# Nanobody mutations at the interface with ribosomal protein bS20

The target was the bacterial small ribosomal subunit protein bS20.

Target sequence: MAKRIKSGLKRRRQNEVRRNRNRAVRTRVRNAIKVLRAAITSGDAGQVKELLPRTVSVIEGGVRKGVFQRNTASRYKSRLTVQANAVLQPKQS

Starting nanobody, numbered sequentially like the target: QVQLVETGGGLVQPGGSLRLSCTASGFTDSIDFMTWYRQAPGKQRELVAVIFVSDGETNYTDSVRGRFTISRDNTKNMVYLQMNSLKPEDTAVYYCNVNANSSWGQGTQVTVSS

Here is the predicted structure of the unmutated complex.
């Protein structure tokens, strides 16, 4: 029996599905970060306040889907929170 | 190459309405959100509105909330900004964007003046 033909096709299809899903999740996270950073650049505290939790939720979704390790997600959230706080809580003098 | 074309600007009296349109082309990735920005003379470009493709949720800067409505056409890569109750402080060049892309269109001038 040519095991490689049958098992290879199924494994190749499964790998393609997983790769496409992971890319879509990574792209969604990157895009969520982009819109939050646009609000940060504009200095719009109201939009940053609403967009930050949405962005954090999208990042956490990537961890739940197994695309990001928790340590990686923690770094994203930490950097974004610092950047957002510069708009929400202007520099302490 | 991402190309963004804004239309629908013009001169309007205070209290008037305008509807801006934006056509986006040249994307290789799916669109996750679409945005409108504006830049008044002497000011930095500011985010006015965003619409998320996945759930249709919108967000607005406070100065336009209740007066402007962002919407999109799912069958075309188009985004709209319905601007009602226009005020002189809304005078600016308006720009659309998709996925916060680094390339910009020429924008469309909106002037609110008596």

All structures and changes in binding described here were predicted by computation, not observed in experiments.

## Binder position 59 and the surrounding loops

Step 1 introduced p.Phe33Pro, p.Asn59Phe and p.Asn99Ser into the nanobody, and the modelled interaction became much stronger. In CDR2, Phe59 gave up the asparagine's hydrogen bond to target Glu50 and lay against Glu50, Leu51 and Arg54, whose hydrocarbon portions plausibly suited a ring. Pro33 in CDR1 kept target Asn31 but lost Val35, while Ser99 in CDR3 only grazed the target. Binder Asp29 gained a salt bridge to target Arg23, and binder Thr35 met target Val35. No mutation could be credited alone, and the variant became the template.

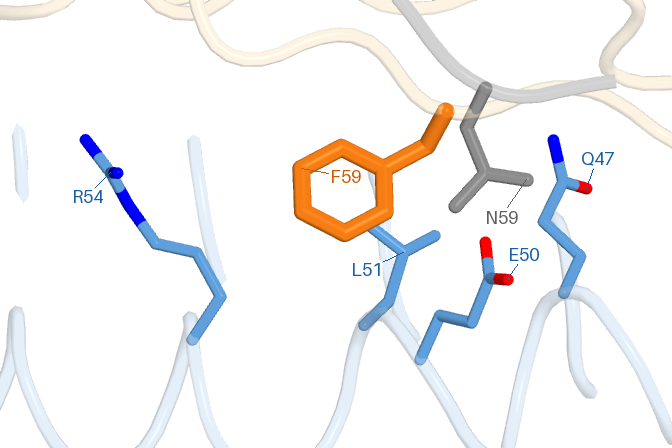
Binder p.Asn59Phe beside target Gln47, Glu50, Leu51 and Arg54, with the old side chain gray, the new one orange and target residues blue. These views use one predicted model apiece and draw its polar contacts as dashes; a bond that most other predictions lack is treated as absent in the text.

Step 2 combined p.Phe52Trp, p.Phe59Met and p.Ala100Leu and ranked far below the template. No reliable complex was predicted. Both CDR2 phenylalanines had rested on target Leu51 and Arg54, so enlarging one and making the other flexible may have spoiled a shared fit.

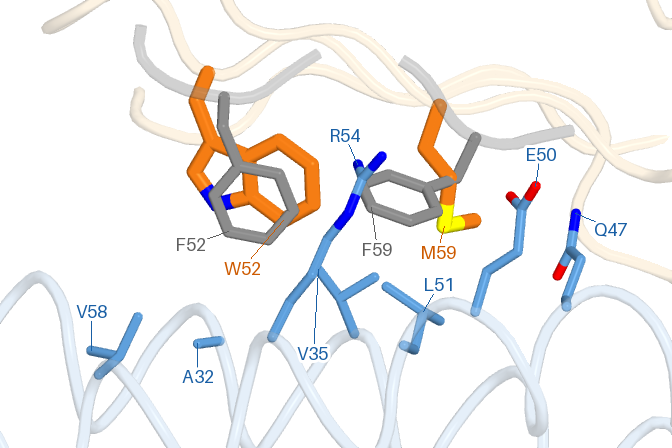
Binder p.Phe59Met and p.Phe52Trp with target residues including Glu50, Leu51 and Arg54.

In step 3, p.Asp29Ser with p.Phe59Asn underperformed badly in silico. The binder's placement became uncertain. It had lost both the charge that paired with target Arg23 and the ring covering target Leu51, and either loss could have mattered.

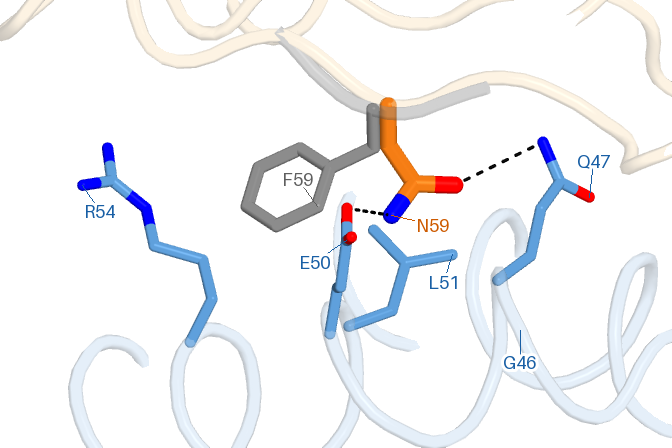
Binder p.Phe59Asn near target Gln47, Glu50, Leu51 and Arg54.

## Polar and nonpolar sites across the CDRs

Step 4 tested p.Asp32Leu, p.Thr35Val and p.Asp55Gln, which greatly weakened the modelled interaction and left no dependable pose. In the template, binder Asp32 and Asp55 had formed salt bridges with target Arg28 and Arg54, respectively. Removing two acids was probably costly against so basic a protein.

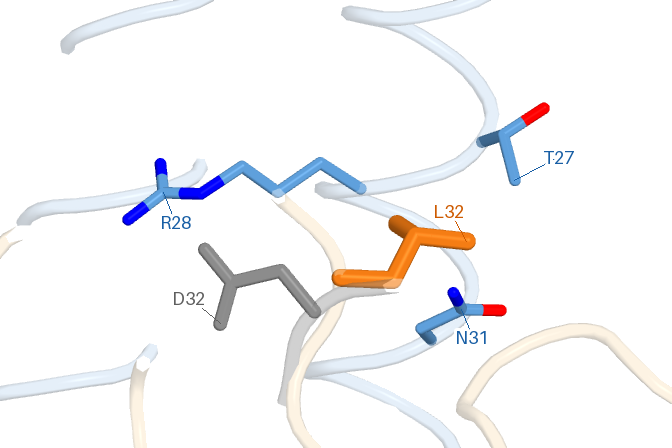
Binder p.Asp32Leu laid onto the earlier pose, with target Thr27, Arg28 and Asn31.

With p.Phe52Leu, p.Ser54Lys and p.Ala100Gly, step 5 ranked lower. The binder adopted a different pose, with Leu52 on target Asn31 and Lys34 instead of Leu51 and Arg54. Binder Ser54 had hydrogen-bonded to target Arg54, whereas the lysine found no steady partner, perhaps because of charge repulsion. Binder Gly100 lacked the alanine's backbone hydrogen bond to target Asn31.

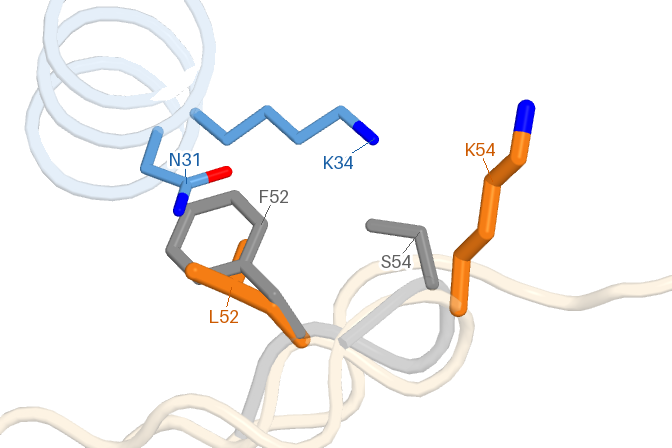
Binder p.Phe52Leu and p.Ser54Lys near target Asn31 and Lys34, with the old binder laid onto the new pose.

Step 6 brought together p.Asp29Gly, p.Glu57Asp and p.Phe59Asn, and the modelled interaction was far weaker. No convincing arrangement emerged. As in step 3, the binder lost Asp29 and Phe59 together, so the result said little about shortening its Glu57, a salt-bridge partner of target Arg54.

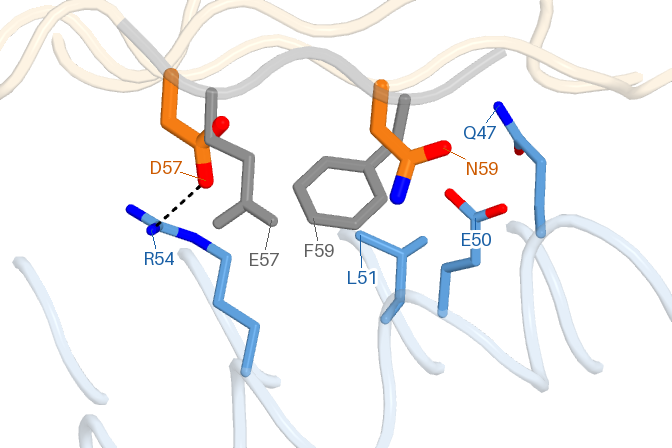
Binder p.Phe59Asn and p.Glu57Asp beside target Gln47, Glu50, Leu51 and Arg54.

The pair p.Pro33Lys and p.Phe52Leu in step 7 also ranked far lower, and its pose could not be predicted with confidence. A long, positive side chain replaced the compact proline beside target Asn31, while the ring on target Leu51 and Arg54 disappeared. Either change may have unsettled the interface.

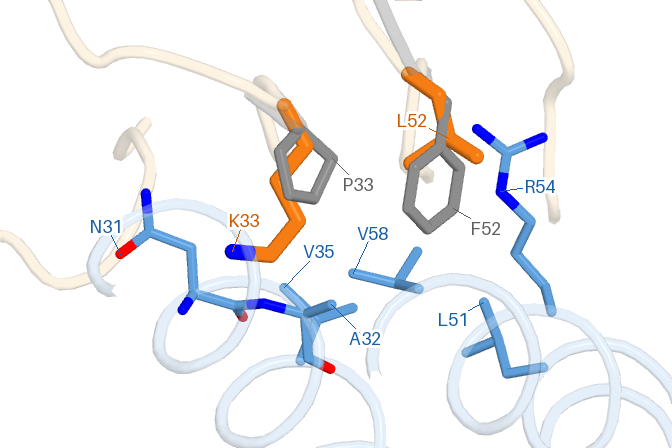
Binder p.Pro33Lys and p.Phe52Leu laid onto the earlier pose, with target residues including Asn31, Leu51 and Arg54.

Step 8, carrying p.Phe59Ile and p.Ala100Tyr, underperformed by a wide margin in silico. The complex was poorly defined. Branched isoleucine may have covered target Glu50, Leu51 and Arg54 less well than a flat ring, or tyrosine may have crowded the binder backbone's approach to target Asn31.

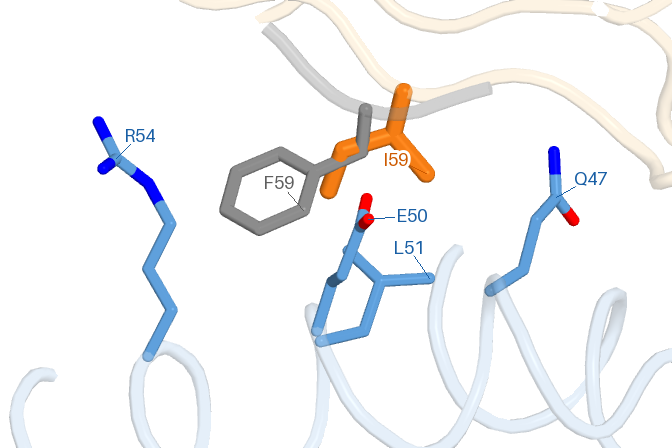
Binder p.Phe59Ile with target Gln47, Glu50, Leu51 and Arg54.

In step 9, p.Ser30Phe, p.Phe59Val and p.Ser99Asn made the modelled interaction much weaker. Binder Val59 still met target Glu50 and Leu51 but no longer reached Arg54, suggesting that hydrophobicity without length was insufficient. Binder Phe30 only brushed target Ala24 and Arg28, and Asn99 settled against target Asn31. The step 1 design remained the template.

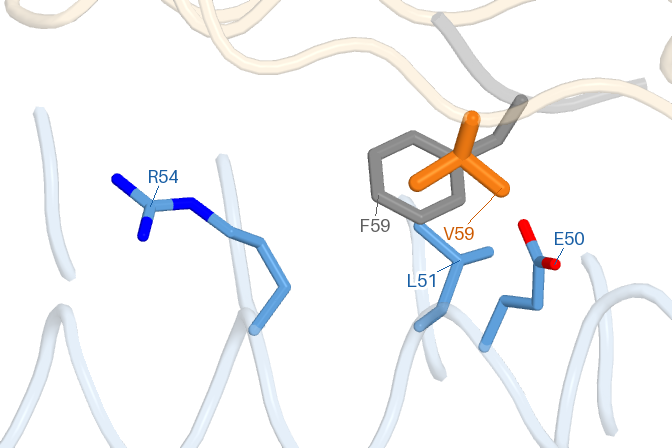
Binder p.Phe59Val beside target Glu50, Leu51 and Arg54.

## Binder position 52 and its partners

Step 10 paired p.Phe52Tyr with p.Asn101Asp and outperformed the template in silico. Binder Tyr52 stayed on target Arg54 but exchanged Leu51 for Ala32. In CDR3, Asp101 lightly touched target Arg30, whereas the asparagine had lacked a steady contact. The shifted ring or the added negative charge could have helped, and both were carried into the new template.

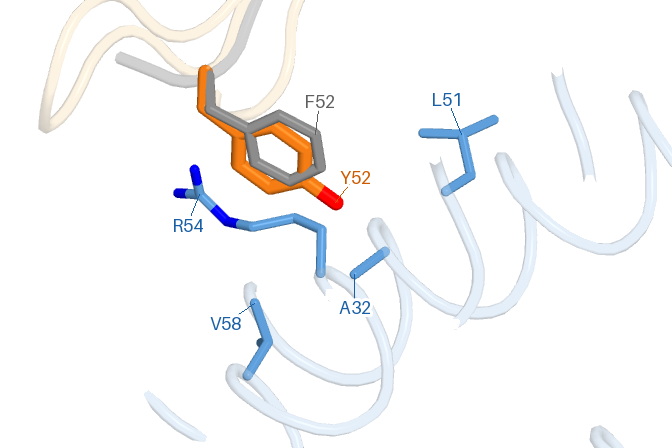
Binder p.Phe52Tyr among target Ala32, Leu51, Arg54 and Val58.

Step 11 applied p.Pro33Thr, p.Tyr52Val and p.Ser99Asp, and the design ranked lower. The pose changed, placing binder Thr33 on target Lys34 and Val52 on target Asn31 and Lys34, while Asp99 had no lasting contact. The shift resembled that in step 5, hinting that a ring at binder position 52 helped hold CDR2 near target Arg54.

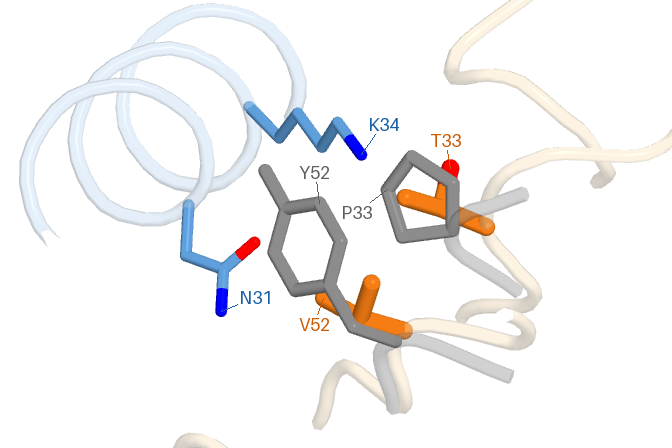
Binder p.Tyr52Val and p.Pro33Thr near target Asn31 and Lys34, with the old binder laid onto the new pose.

After p.Pro33Val, p.Tyr52Ala and p.Asp55Glu in step 12, the modelled interaction weakened sharply. No trustworthy pose remained. Alanine probably could not span target Ala32 and Arg54 as tyrosine had, although the lost proline and the lengthened acidic partner of Arg54 were also possible causes.

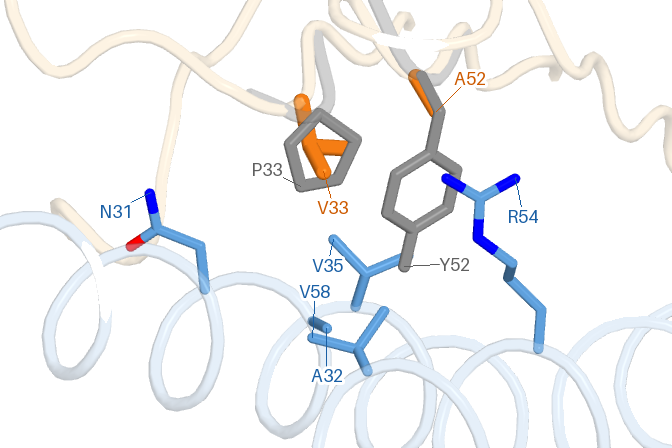
Binder p.Tyr52Ala and p.Pro33Val laid onto the earlier pose, with target residues including Asn31, Ala32 and Arg54.

Step 13 restored three starting residues through p.Tyr52Phe, p.Phe59Asn and p.Ser99Asn, and ranked far lower. Binder Phe52 returned to target Leu51 and Arg54, and Asn59 recovered its hydrogen bond to target Glu50 but lost Arg54. Binder Asp29 gained a hydrogen bond to target Thr27, and Pro33 reached target Val35. These gains apparently did not compensate, and Pro33 and Asp101 were not enough to maintain the ranking.

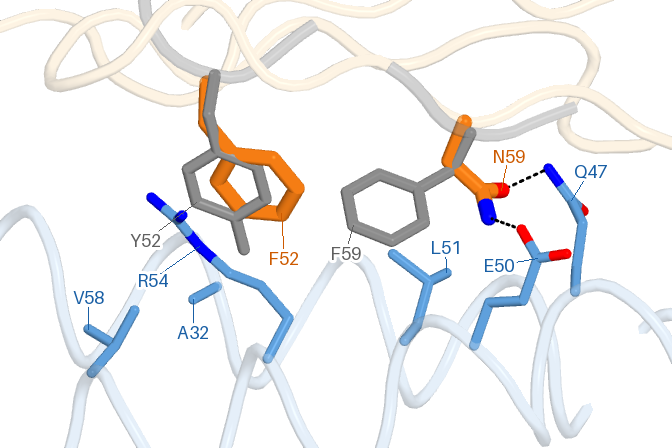
Binder p.Phe59Asn and p.Tyr52Phe with target residues including Ala32, Glu50, Leu51 and Arg54.

In step 14, p.Tyr52Gln, p.Asp55Tyr and p.Phe59Asn underperformed severely in silico, yielding no credible complex. Two rings and an acid that had all engaged target Arg54 were replaced at once. A new ring at binder position 55 did not appear to make up for them.

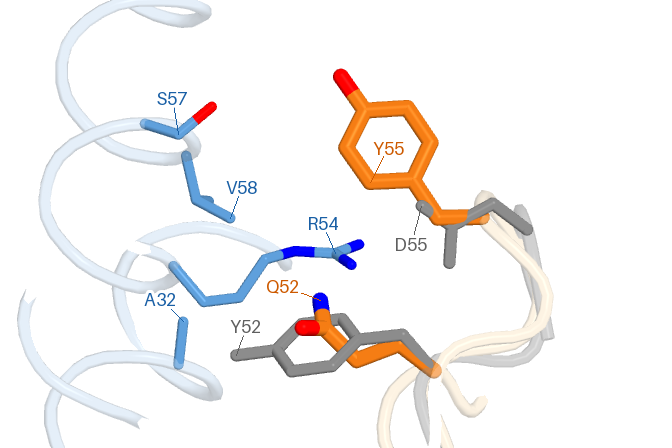
Binder p.Tyr52Gln and p.Asp55Tyr laid onto the earlier pose, with target Ala32, Arg54, Ser57 and Val58.

## Acidic side chains and the CDR1 contact

Step 15 made the single mutation p.Glu57Asp, and the modelled interaction became stronger. The shorter CDR2 acid kept its salt bridge to target Arg54 and now also nestled against it. Binder Ser30, Pro33 and Tyr52 gained contacts with target Ala24, Ala32 and Val58, respectively, while framework Tyr37, Leu47 and Val50 lost theirs with target Ala38, Ala39 and Val35. The binder seemed to have settled more closely onto its loops. This variant became the template, and its result suggested that the other two mutations had caused the decline in step 6, although the background differed.

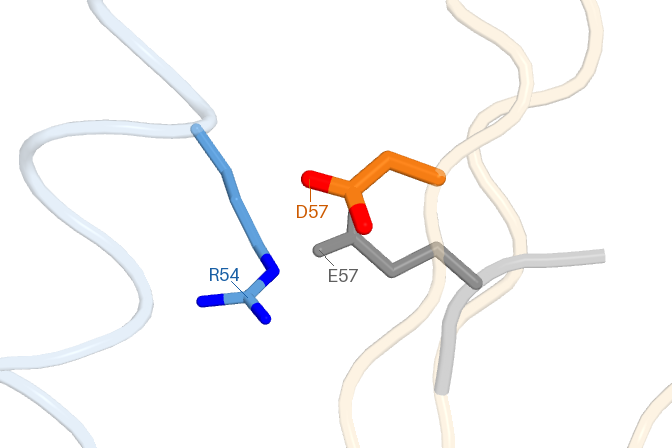
Binder p.Glu57Asp beside target Arg54.

Step 16, p.Asp32Asn alone, ranked far lower. Binder Asp32 had lain against target Arg28 and formed a salt bridge with it. With the neutral amide, the binder moved to another pose, where Asn32 merely skimmed target Pro53, Val56 and Glu60. Because the two side chains are nearly equal in size, the charge was probably what anchored CDR1.

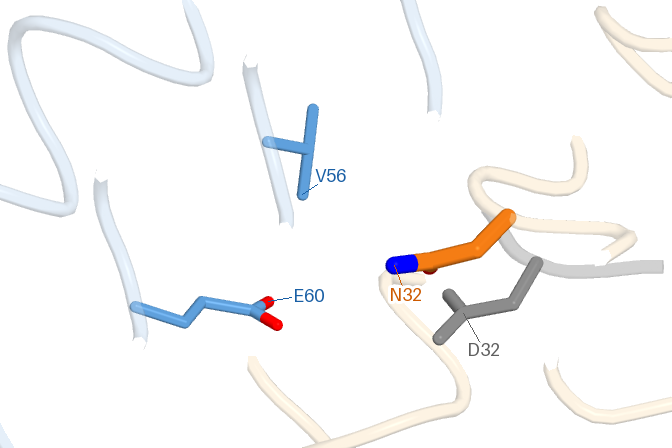
Binder p.Asp32Asn near target Val56 and Glu60, with the old binder laid onto the new pose.

For step 17, p.Pro33Leu and p.Ser99Asp produced a much weaker modelled interaction with no well-defined pose. Binder Pro33 had fitted against target Asn31 and Ala32, and Ser99 against Asn31. Extra bulk or charge may have been hard to accommodate there.

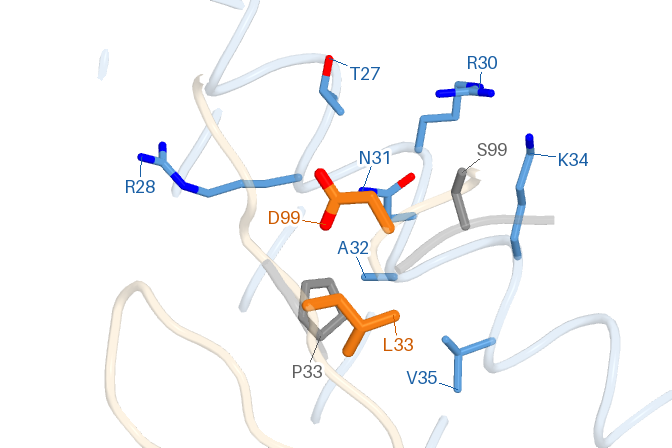
Binder p.Pro33Leu and p.Ser99Asp laid onto the earlier pose, with target residues including Asn31 and Ala32.

## The whole interface

The step 15 design was the best overall, ranking far above the start with a confidently predicted interface. It carried p.Phe33Pro, p.Phe52Tyr, p.Glu57Asp, p.Asn59Phe, p.Asn99Ser and p.Asn101Asp.

Final nanobody: QVQLVETGGGLVQPGGSLRLSCTASGFTDSIDPMTWYRQAPGKQRELVAVIYVSDGDTFYTDSVRGRFTISRDNTKNMVYLQMNSLKPEDTAVYYCNVSADSSWGQGTQVTVSS

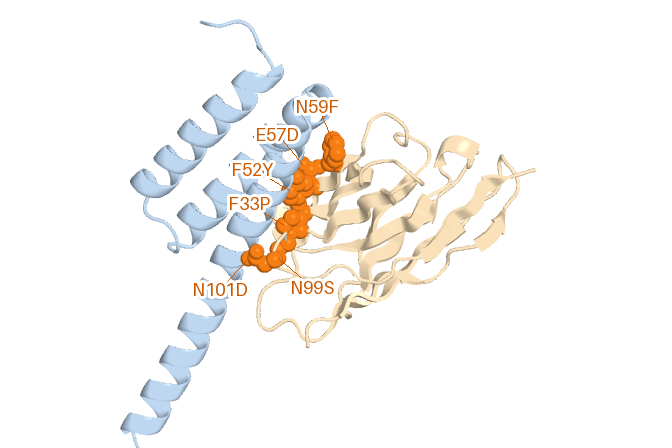
The final complex, with the target pale blue, the binder pale orange and side chains that differ from the start shown as orange spheres.

The predictions favored acidic side chains facing the target's basic helical surface. The clearest evidence came from single mutations: binder Asp32 needed its charge opposite target Arg28, and aspartate outperformed glutamate at binder position 57 opposite target Arg54. In the final model, binder Asp101 also paired with target Lys34, and framework Arg65 with target Glu50, although binder Asp62 lay close to that same acid.

The predictions also favored two CDR2 rings, Tyr52 on target Arg54 and Val58, and Phe59 across target Gln47, Glu50, Leu51 and Arg54. Compact binder residues, Pro33 and Ser99, suited the region around target Asn31. These preferences were less certain because they came from combined mutations. The modelled results argued against neutralizing binder Asp32, replacing either ring with a nonaromatic side chain, adding lysine at binder position 33 or 54, or adding bulk or charge next to target Asn31.